Engineer: The target is NADPH-dependent FMN reductase-like domain-containing protein: MANILATAGSNSSTSINFELVRYTVSLIEGHQVETRDLSKEDFPMYSKDLEDAHGIPPGIEGLHKRLREADGLVLSVNEHNGNPSAFTKNLLDWLSRKDRKFLEGLPILLLSASGGKRGAQSSREVVAKMITRFGAEVAAQWSLPSYYDNFDPEKGITDPELLEDHGRALDTFLAKL

The starting minibinder is: MSVSETVRRLALIAARAGKATGSPALFERAAALFKELKELLADSDVENDDDFQIYRILKDYEDQQ

Analyst: Every structure and binding verdict here is predicted, not measured.

Engineer: Is binding better after p.Arg56Glu in the binder, or not?

Analyst: Not. It's predicted to be worse. Arg56 only grazes target Pro153, and Glu56 has no stable contact. The binder's loop also shifts, losing backbone hydrogen bonds to target Gly116 and Lys117. The charge reversal may suit the acidic residues flanking Pro153 poorly.

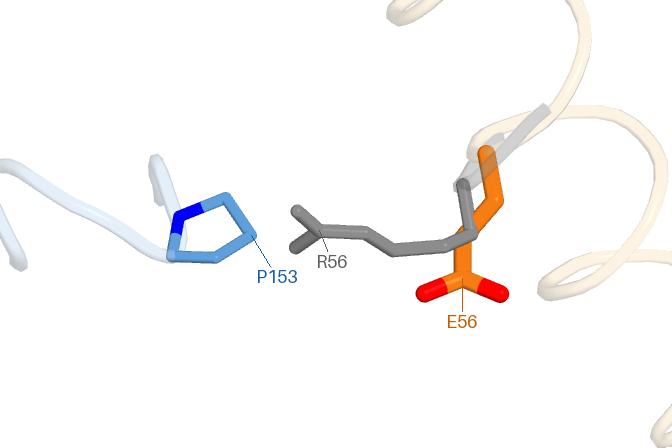
p.Arg56Glu beside target Pro153, with the old side chain gray, the new one orange and the target blue. Dashes in these pictures mark polar contacts in a single prediction; the text follows the consensus of the predictions, so the two can differ.

Engineer: Does p.Phe34Leu compromise recognition of the target?

Analyst: Yes, predicted recognition suffers badly. Phe34, in the binder's second helix, rests against target Tyr148. With leucine, no reliable bound arrangement emerges, so I can only infer that the aromatic ring supports that contact or the binder's fold.

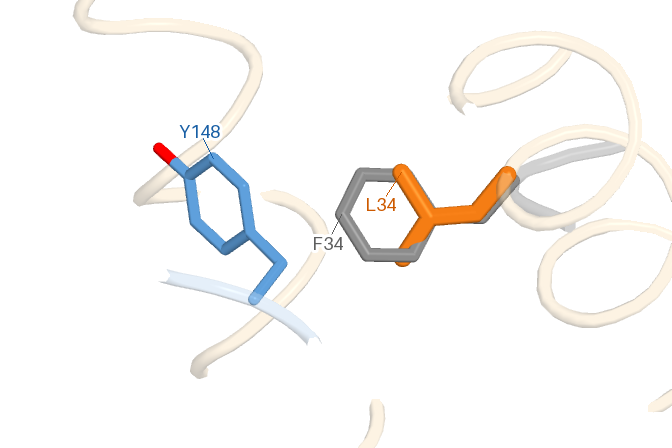
p.Phe34Leu laid onto the earlier pose, with target Tyr148.

Engineer: Does p.Tyr55Glu make a better or a worse binder?

Analyst: A far worse one, by prediction. Tyr55, in the third helix, nestles against target Tyr147, Tyr148 and Pro153 and hydrogen-bonds to the Phe151 backbone. The glutamate candidate cannot be placed with confidence; a carboxylate probably serves this ring-lined patch poorly.

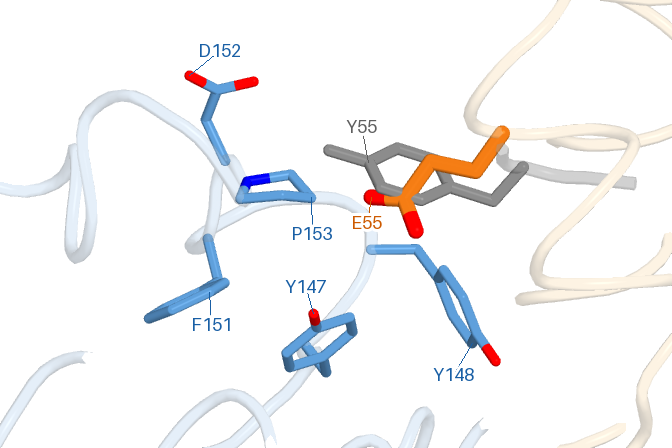
p.Tyr55Glu with target Tyr147, Tyr148, Phe151 and Pro153.

Engineer: I need a binder at least as good as the running best. Does p.Asp45Gln clear that bar?

Analyst: Yes, it's predicted to match it, though it isn't kept. Loop residue Asp45 hydrogen-bonds to target Ser114, Gly119 and Ala120, but sits near the like charge of Glu79. Gln45 trades all that for a backbone bond to target Asn81. Losses and gains may cancel.

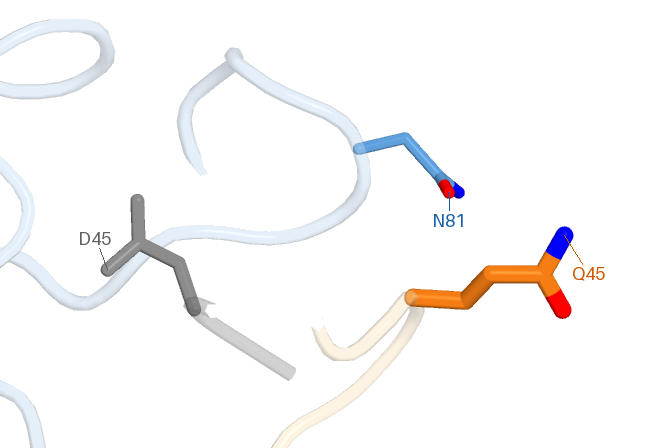
p.Asp45Gln with target Asn81, the old binder laid onto the new pose.

Engineer: Is binding better after p.Met1Gln?

Analyst: Not better; predicted binding is essentially unchanged. Neither residue at the binder's N-terminus makes lasting contact with the target, and Met1 stays.

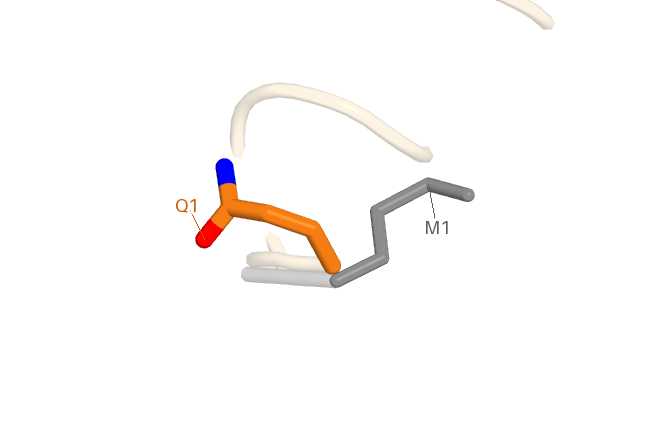
p.Met1Gln, with no target residue close enough to draw.

Engineer: Does p.Ala42Ser compromise recognition?

Analyst: No, modelled recognition is about the same. Ala42's backbone bond to target Lys117 gives way to a glancing contact with Gly116, while binder Leu41 settles against target Gly115 and Tyr148, perhaps compensating. The starting design remains the running best.

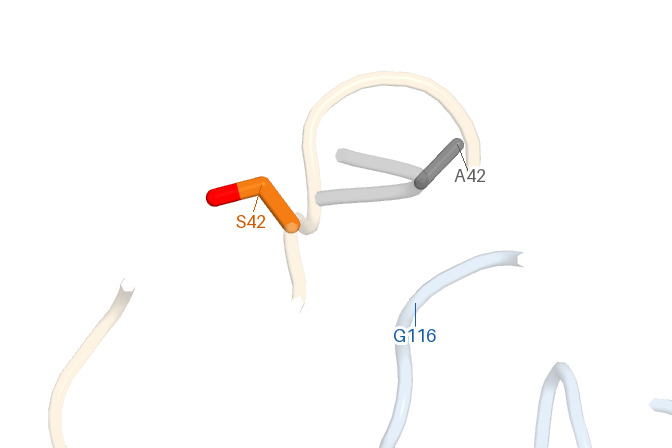
p.Ala42Ser with target Gly116, the old binder laid onto the new pose.

Engineer: Is the p.Val46Asp candidate a better or a worse binder?

Analyst: A far better one in the predictions, and it becomes the running best. Val46 merely brushes target Glu79. Asp46 hydrogen-bonds to the backbone of target Asn81, and binder Glu47 gains a backbone bond to target Glu79. These bonds plausibly anchor the loop well enough to outweigh placing another negative charge near Glu79.

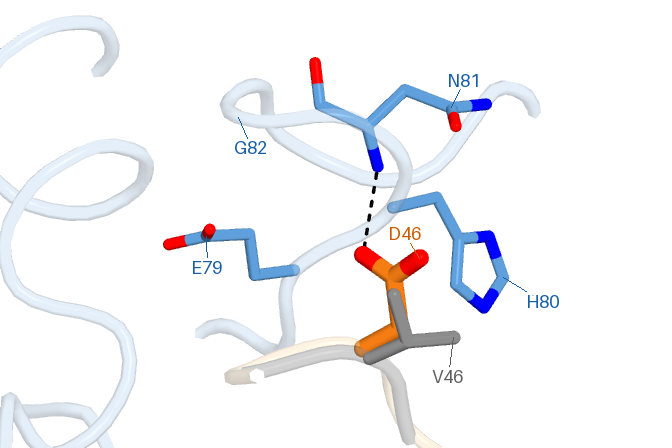
p.Val46Asp with target Glu79, His80, Asn81 and Gly82.

Engineer: Does adding p.Tyr55His give something at least as good as that new running best?

Analyst: No, it's predicted to fall short. Histidine still meets target Tyr148 but loses Tyr147, Pro153 and the bond to Phe151. Binder Phe52 also loses contact with target Tyr147. The smaller ring seems unable to span the patch.

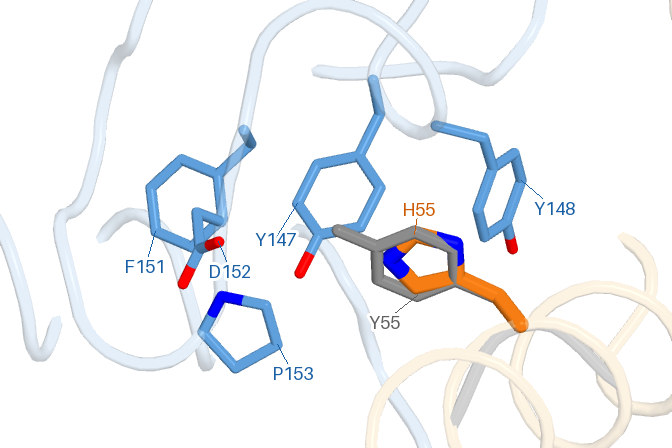
p.Tyr55His with target Tyr147, Tyr148, Phe151 and Pro153.

Engineer: Is binding better after p.Tyr55Val, or not?

Analyst: Not. It's computed to be far worse. Valine likewise keeps only target Tyr148, and binder Phe52 again loses target Tyr147. The contacts don't explain the larger drop than with histidine, though lacking a flat ring might.

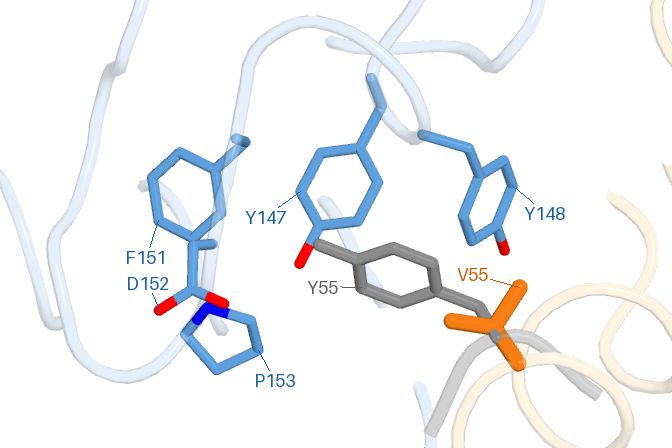
p.Tyr55Val with target Tyr147, Tyr148, Phe151 and Pro153.

Engineer: Does p.Ser44Asn compromise recognition?

Analyst: No, predicted recognition improves, and the substitution is carried forward. Ser44 skims target Gly115 and Gly116, and Asn44 skims only Gly116, which explains little. Binder Asp46 now lies against target His80, so the benefit may come indirectly, through the loop's shape.

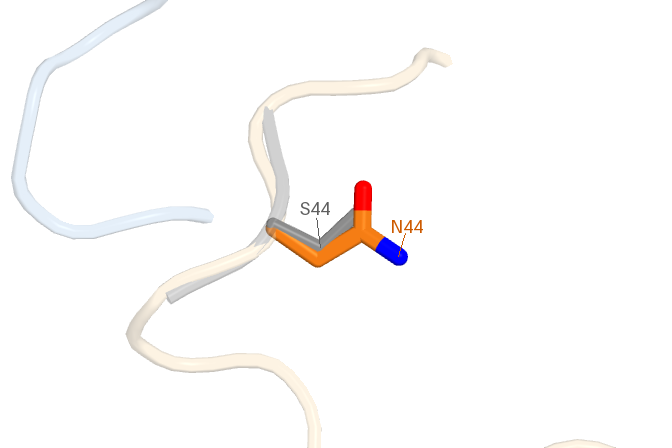
p.Ser44Asn, with no target residue close enough to draw.

Engineer: Does p.Phe52Tyr make the binder better or worse?

Analyst: Neither; it's expected to stay comparable, so Phe52 remains. Both rings, on the third helix, contact target Thr14, Ile16 and Tyr148, and the backbone hydrogen bond to Tyr148 persists. Tyrosine loses target Glu19 and Tyr147, while binder Lys59 picks up target Pro153. The added hydroxyl finds no partner on the target.

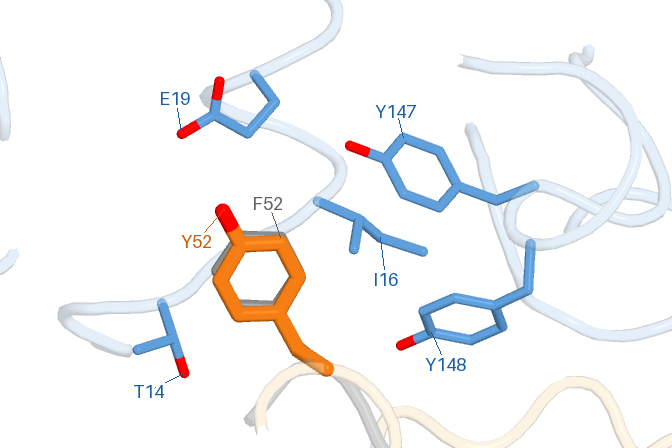
p.Phe52Tyr with target Thr14, Ile16, Glu19, Tyr147 and Tyr148.

Engineer: Does p.Asp63Tyr clear the bar set by the running best?

Analyst: Yes, it's predicted to surpass it, and is kept. Asp63, late in the third helix, has no stable contact. Tyr63 hydrogen-bonds to target Asp152 and the Glu154 backbone and leans on Glu154, while binder Lys59 gains contact with target Pro153. A long, neutral hydrogen-bond donor probably suits this acidic edge better than a short acid.

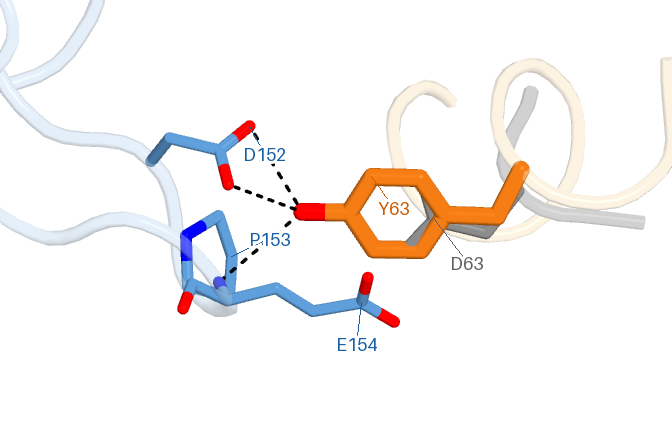
p.Asp63Tyr with target Asp152, Pro153 and Glu154.

Engineer: Is binding better after p.Ala42Glu?

Analyst: No, modelled binding is worse. Like serine, glutamate loses the backbone bond to target Lys117 and just grazes Gly116, so that alone is an unlikely cause. Here binder Asp43 also loses a salt bridge to target Lys117 and a backbone bond to Arg118. That may be the difference, although serine appears in an earlier background.

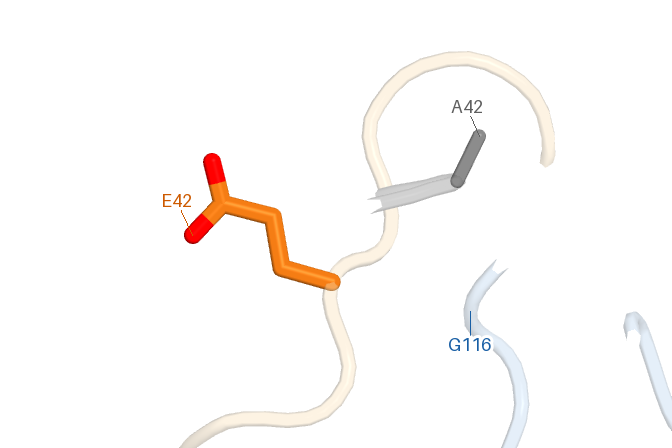
p.Ala42Glu with target Gly116, the old binder laid onto the new pose.

Engineer: Does p.Glu47Asn compromise recognition?

Analyst: Yes, the prediction is that it does. Asparagine retains the packing against target Asn78 and the backbone bond to Glu79, but loses glutamate's hydrogen bonds to target Ser10 and Asn78. Binder Asp49 also loses its bond to target Thr14. This polar site probably favors glutamate's reach, its charge, or both.

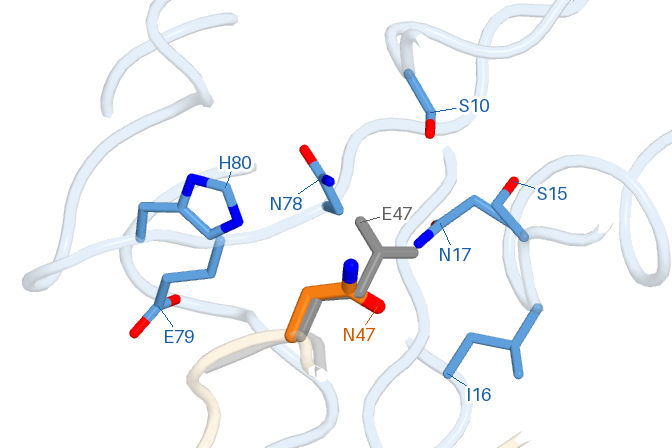
p.Glu47Asn with target Ser10, Ser15, Asn78 and Glu79.

Engineer: Does p.Asp49Pro give a better or a worse binder?

Analyst: Neither; predicted binding is comparable, and Asp49 stays. Its hydrogen bonds to target Ser12 and Thr14 become faint contacts with proline. Those bonds may add little, or proline's fit at the start of the third helix may offset their loss.

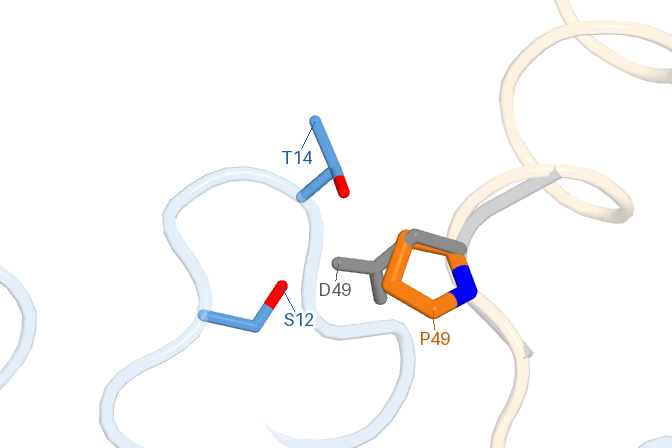
p.Asp49Pro with target Ser12 and Thr14.

Engineer: With Asn44 and Tyr63 now in the binder, does p.Tyr55His at least match the running best?

Analyst: No, it again falls short in the predictions. Histidine keeps target Tyr148 but gives up Tyr147, Pro153 and the Phe151 bond. Binder Lys38 gains contact with target Tyr148, apparently too little to compensate.

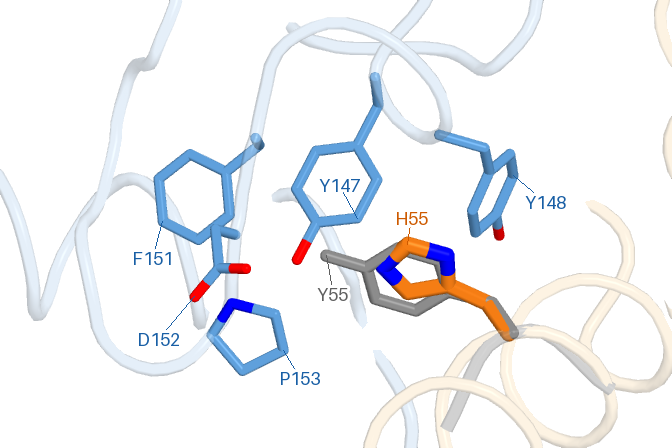
p.Tyr55His with target Tyr147, Tyr148, Phe151 and Pro153.

Engineer: Which candidate is best overall?

Analyst: The one carrying p.Ser44Asn/p.Val46Asp/p.Asp63Tyr, with a confidently modelled interface and far better predicted binding than the start: MSVSETVRRLALIAARAGKATGSPALFERAAALFKELKELLADNDDENDDDFQIYRILKDYEYQQ

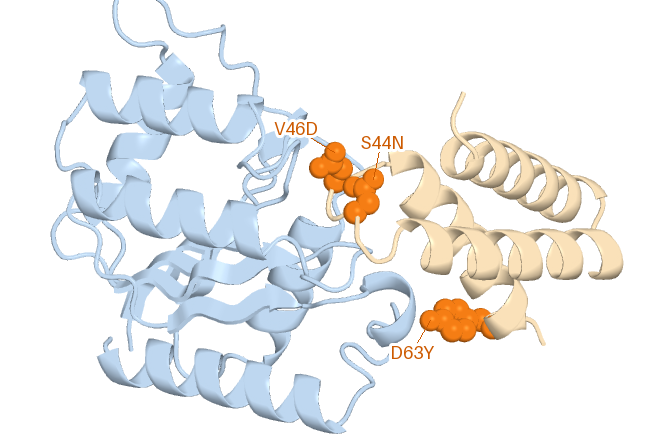
The final complex, with the target pale blue, the binder pale orange and the side chains from p.Ser44Asn/p.Val46Asp/p.Asp63Tyr as orange spheres.

Engineer: What does this target want from a binder?

Analyst: The predictions favor aromatic rings around target Tyr148: binder Phe34, phenylalanine or tyrosine at 52, and Tyr55, which also reaches the target's Phe151 backbone. In the binder's loop, they favor Asp46 bonding to target Asn81, Glu47 reaching target Ser10 and Asn78, asparagine at 44 and a small residue at 42. Facing target Asp152 and Glu154, they prefer tyrosine to aspartate at binder position 63. Binder positions 1, 45 and 49 each tolerate the one replacement tried.

They weigh against shrinking the binder's side chains at 34, 47 or 55, and against glutamate at 42, 55 or 56. Nearby like charge isn't enough to rule out a substitution, since an acid that gains a hydrogen bond can be favored even beside target Glu79.